Shaping a Minibinder to a Cupin Domain

A protein surface that mixes greasy side chains with charged ones poses a double problem. A binder must cover the nonpolar parts, yet any charge that it shields from water needs a polar partner in return. The target here, a cupin domain-containing protein from Chloroflexota, offers such a surface, and the binder is a helical minibinder of 67 residues. All structures and binding outcomes below are computed predictions, not experimental measurements.

Target sequence: MNFKDVEPIQVREIKYEGKSLKVKGTTIRWLTHRGLGGEEYQHNHALRHFTIAPEGEVPVHSHKYTQIMYLLSGRALCTALSQDGKREEREIGPGDFIYNYSFEPHGMKNLSTTEPAVFLCCIDCVDDKENCVPTY

Starting binder sequence: GEEEELDELIRFLEEMKEDGEITEREFEALARYARLLVVRMRENGEYTLDEIKDILRDQVRSPNRDA

Initially, the binder's second and third helices lie against target F103 and E17, while its C-terminal tail reaches target I14 and H61. Mutated positions always refer to the binder.

The first design changes L to E at position 30, R to L at 32, I to Y at 55 and N to F at 64. Beforehand, L30 packs on target F103, I55 rests on target E17, and R32 and N64 form hydrogen bonds involving the backbone at target Q83 and at K15 and S62, respectively. The modelled interaction gets weaker, and the starting design stays. No reliable binding geometry emerges. A carboxylate beside F103 may be costly, but any of the mutations could be responsible.

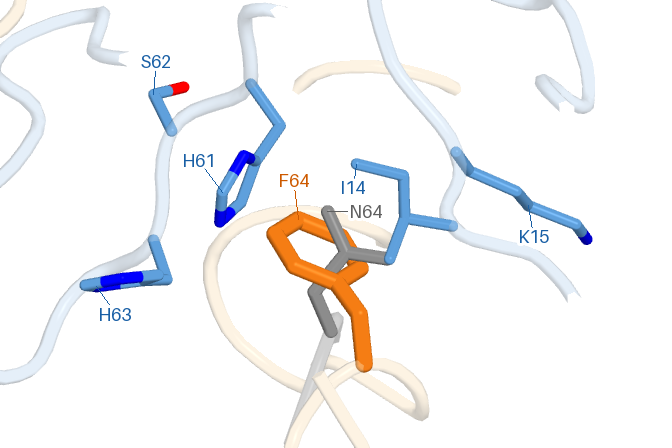
N to F at position 64 near target I14, K15 and S62, with the old side chain gray, the new one orange and target residues blue. These views use one predicted model apiece and draw its polar contacts as dashes; a bond that most other predictions lack is treated as absent in the text.

The next design changes L to A at position 30, R to K at 40 and A to I at 67. Binder L30 contacts target F103, R40 pairs with target E17, and A67, ending the tail, touches target I14 and H61. This is a better predicted binder and becomes the best design so far. A30 only grazes F103 and K40 keeps the salt bridge, while I67 additionally reaches target F50 and V58. Fuller packing of this nonpolar pocket plausibly helps, although no mutation is tested alone.

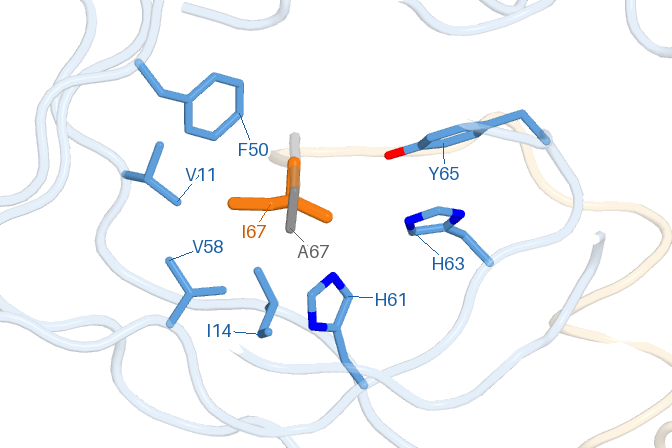
A to I at position 67, with target I14, F50, V58 and H61.

Another design changes A to L at position 30, beside target F103, and I to A at 67, in the pocket. It also changes K to L at 40 and Y to F at 47, which respectively form a salt bridge and a hydrogen bond with target E17. Predicted affinity is essentially unchanged, and the mutations are not kept. L30 regains F103 and L40 touches target G85, while both bonds to E17 and much of the pocket packing disappear. Gains may offset losses, and neither K40 nor I67 appears indispensable.

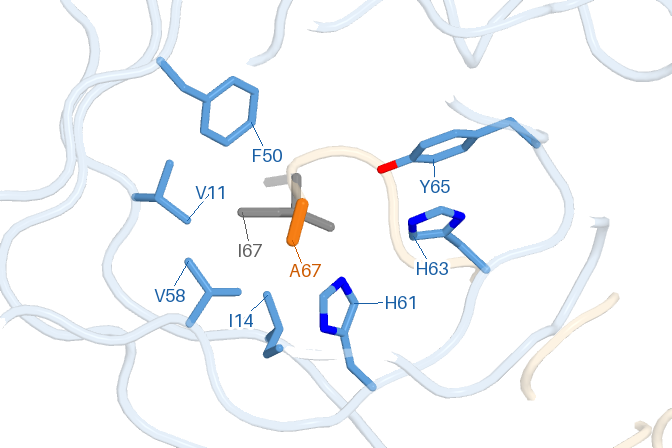
I to A at position 67, with target I14, F50, V58 and H61.

In the second helix, E to Y at position 26 replaces a salt-bridge partner of target K64, and L to Q at 36 replaces a contact with target P105. The pair is expected to reduce affinity and is dropped. The binder has no dependable placement. Tyrosine may suit the charged surroundings poorly, or glutamine may be too polar for the proline ring.

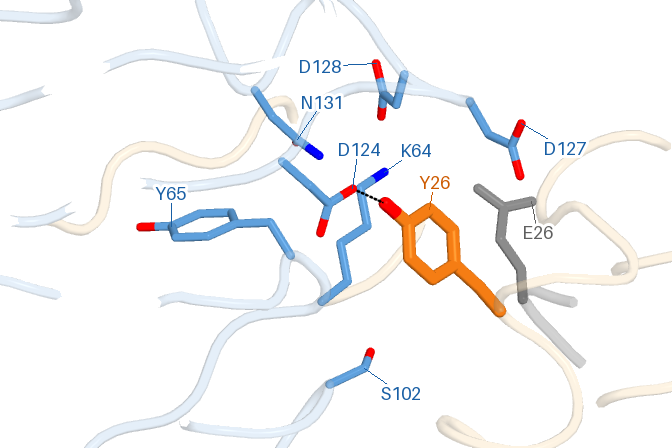
E to Y at position 26, with target K64, S102 and D127.

Farther along, V to I at position 39 alters a residue that skims target D84, and K to Y at 40 alters the partner of target E17. The result is a much poorer predicted binder, with no convincing docked structure, and is discarded. Lost charge alone is an unlikely explanation, since leucine at 40 is tolerated above, so added bulk may matter.

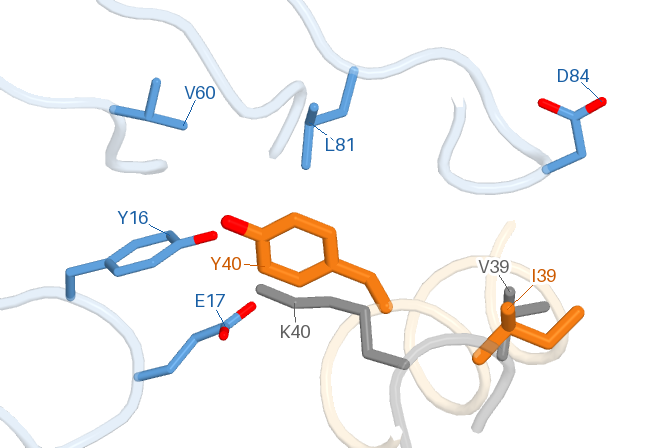
K to Y at position 40 and V to I at 39, laid onto the earlier design's pose near target Y16, E17 and D84.

The following design changes A to R at position 30, R to H at 35, D to T at 66 and I to V at 67. The first three old residues lightly touch target F103, Q83 and I14, respectively, while I67 occupies the pocket. The modelled interaction gets far weaker, and the set is rejected. The binder's position becomes uncertain. Because even alanine is tolerated at 67, a large charged group beside F103 is a likelier suspect than the smaller valine.

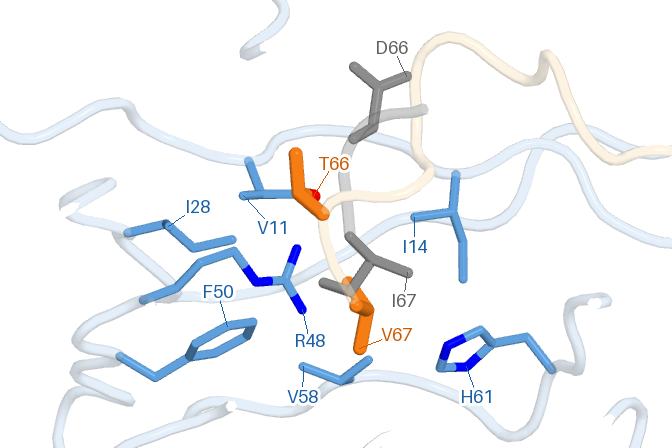
I to V at position 67 and D to T at 66, with target I14, I28, F50 and V58.

Next come Y to M at position 47, D to E at 58 and Q to L at 59. Binder Y47 hydrogen-bonds to target E17 and D58 has no lasting contact, while Q59 packs on target F103 and bonds to the backbone of target S62. The combination is computed to be unfavorable and is left behind. No clear complex is predicted, but leucine cannot reproduce the glutamine's hydrogen bond, which may contribute.

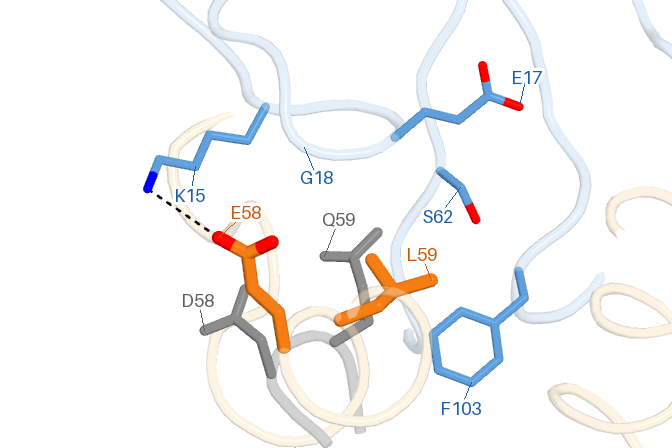
Q to L at position 59 and D to E at 58, with target K15, S62 and F103.

R to K at position 32 and R to A at 35 replace arginines that respectively pack on and brush target Q83. Predicted affinity falls, so both arginines stay. The variant lacks a trustworthy binding mode, and such modest contacts do not readily explain the loss.

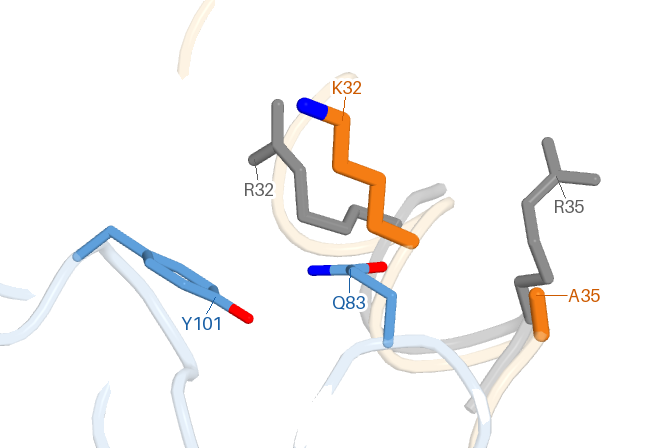
R to K at position 32 and R to A at 35, with target Q83 and Y101.

A further design changes R to Q at position 32, L to F at 36, Y to F at 47 and I to L at 67. The old residues contact target Q83, P105, E17 and the pocket, in that order. It is a poorer predicted binder and is not retained. Its placement is unresolved. Phenylalanine at 47 is tolerated earlier, so suspicion falls on the other mutations, including possible crowding at 36.

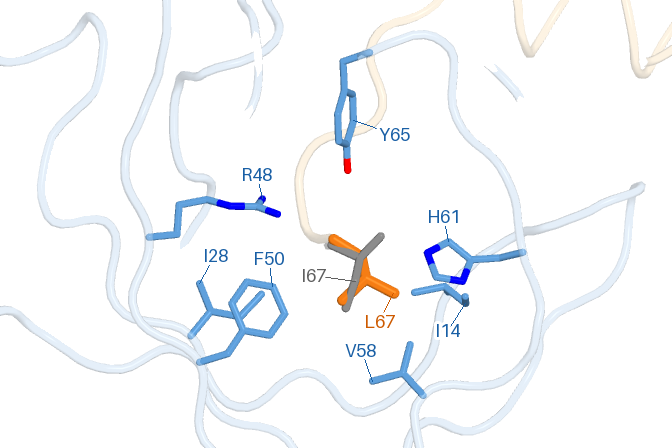
I to L at position 67, with target I14, I28, F50 and V58.

E to K at position 43 changes a second-helix residue without steady target contact, and R to P at 65 changes a tail residue that grazes target T135. Together they are expected to enhance affinity, and both are carried forward. K43 hydrogen-bonds to the backbone of target D84, and P65 packs on target W30 and Y65. Proline rings sit well against aromatic faces and may also stiffen the tail, though either mutation could supply the gain.

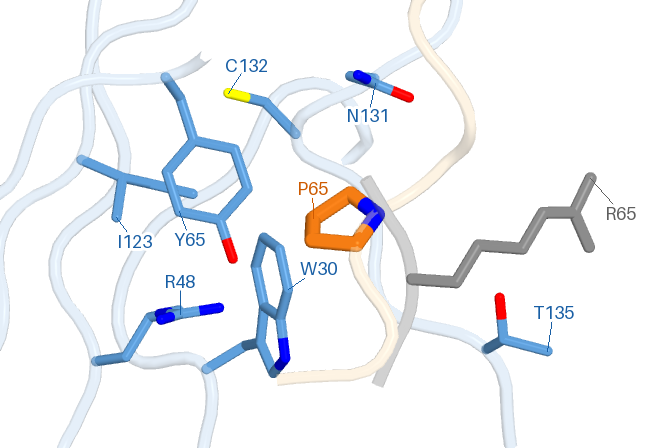
R to P at position 65, with target W30, Y65 and T135.

L to I at position 36, against target P105, is then paired with N to Q at 44, which has no steady contact. The modelled interaction gets weaker, leaving the best design so far in place. I36 touches target Q83 as well as P105, and Q44 remains unengaged, so the contacts do not account for the decline.

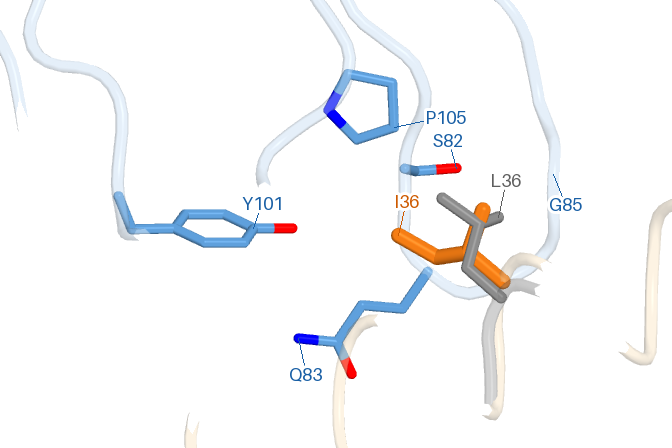
L to I at position 36, with target Q83, Y101 and P105.

E to D at position 5 and L to I at 13, in the first helix and without steady target contacts, accompany V to N at 39, which skims target Q83 and D84. This design is computed to be strongly unfavorable and is set aside. N39 still brushes D84, but binder R25 and E26 lose salt bridges to target D124 and K64. All the new residues favor helices less than the old ones, which may disturb the fold that positions the interface.

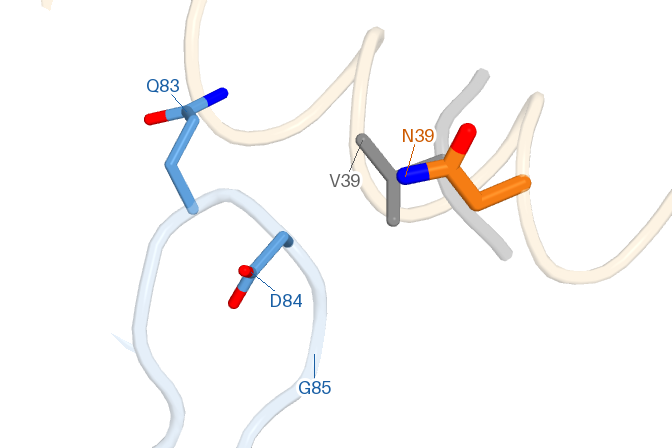
V to N at position 39, with target Q83, D84 and G85.

Another design changes E to Q at position 26, R to Y at 42, Y to F at 47 and N to R at 64. Binder E26 pairs with target K64 and Y47 bonds to target E17, whereas R42 and N64 lack steady contacts. The modelled interaction gets stronger, making this the best design so far. R64 forms a salt bridge with target E130 and packs on V133, Q26 hydrogen-bonds to target D127, F47 still rests on E17, and Y42 makes no lasting contact. Binder R25 loses its salt bridges, but the new pairings with acidic residues may more than compensate.

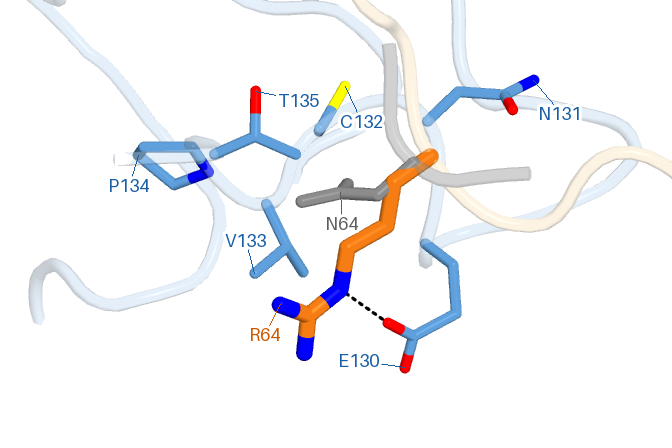
N to R at position 64, with target E130, N131 and V133.

On this background, L to I at position 36 and N to Q at 44 are tried again. L36 now packs on target L81, Q83 and P105, and N44 is still unengaged. This time the pair is expected to enhance affinity and is kept. I36 has the same partners and Q44 has none, while binder V39 gains packing on target D84 and R32 a backbone hydrogen bond to target Q83. A subtle reseating of the helix may be responsible, and the reversal suggests that these mutations depend on their context.

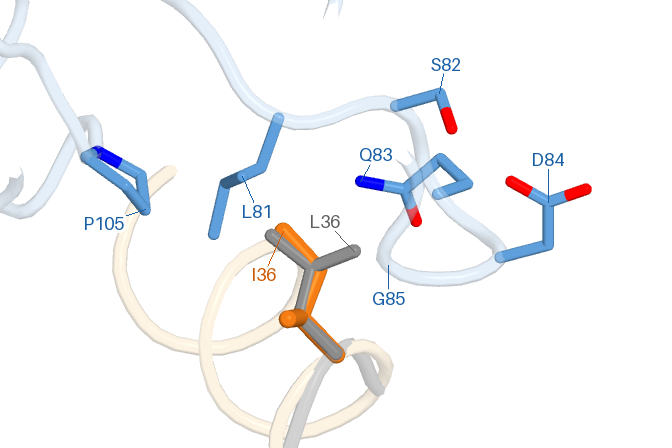
L to I at position 36, with target L81, Q83 and P105.

A to G at position 29 alters a residue packed on target S102, and S to N at 62 alters a tail residue without steady contact. The design is a better predicted binder, and both mutations are adopted. G29 only grazes target Y101, S102 and F103, and N62 stays unengaged, but binder Q26 gains packing on target K64 and S102. Removing the methyl group may let the helix settle closer.

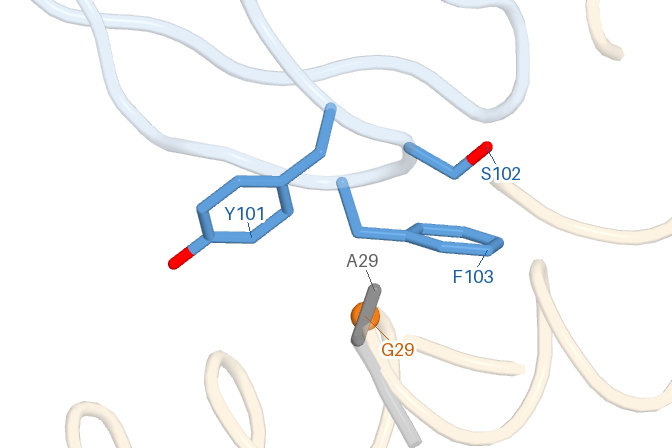
A to G at position 29, with target Y101, S102 and F103.

G to S at position 29, beside that same stretch, is then combined with K to E at 40, the partner of target E17. This is expected to reduce affinity sharply, and neither mutation is kept. No credible complex is obtained. Glutamate would probably repel E17, and serine may crowd a close approach.

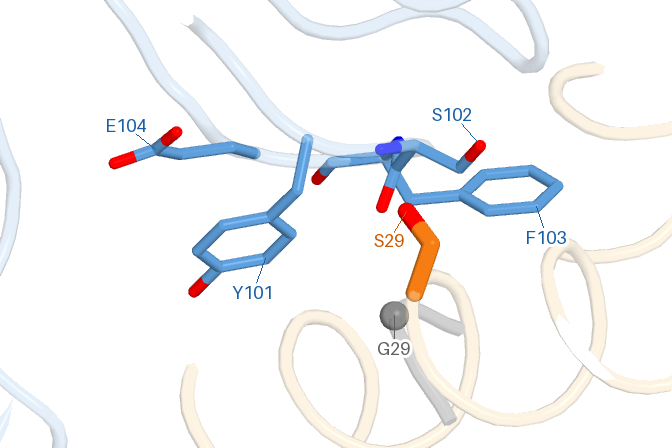
G to S at position 29, laid onto the earlier design's pose near target Y101, S102 and F103.

The best design overall is the one that introduces G29 and N62. It is a far better predicted binder than the starting design, and its interface is modelled with confidence.

Final binder sequence: GEEEELDELIRFLEEMKEDGEITERQFEGAARYARILVVKMYKQGEFTLDEIKDILRDQVRNPRPDI

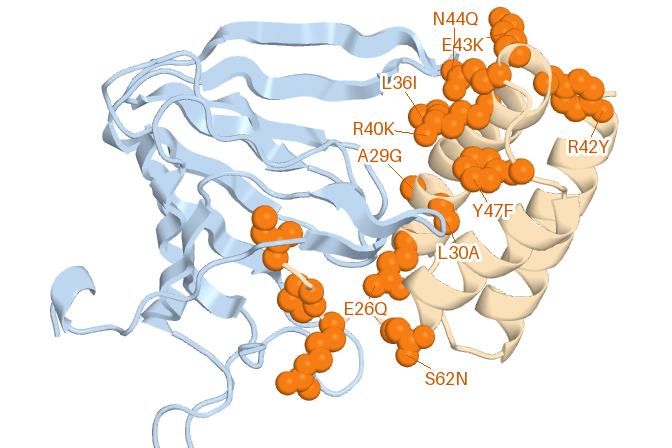
The whole final complex, with the target pale blue, the binder pale orange and side chains that differ from the start as orange spheres.

The predictions favor a binder that covers target F103 with A30, Y33, Q59 and V60, keeps position 29 very small, and sets an aliphatic residue at 36 against target L81 and P105. Around target E17 they favor lysine at 40 and an aromatic ring at 47, and near target K64, glutamine at 26. In the tail they favor arginine at 64, which ends up hydrogen-bonded to target T135, proline at 65 against target W30 and Y65, and isoleucine at 67 in the pocket lined by target I14, F50 and V58. They argue against charge at 30, polar or aromatic residues at 36, acidic or aromatic residues at 40, and replacing the arginines at 32 and 35. Because every design changes several residues together, these preferences remain inferences.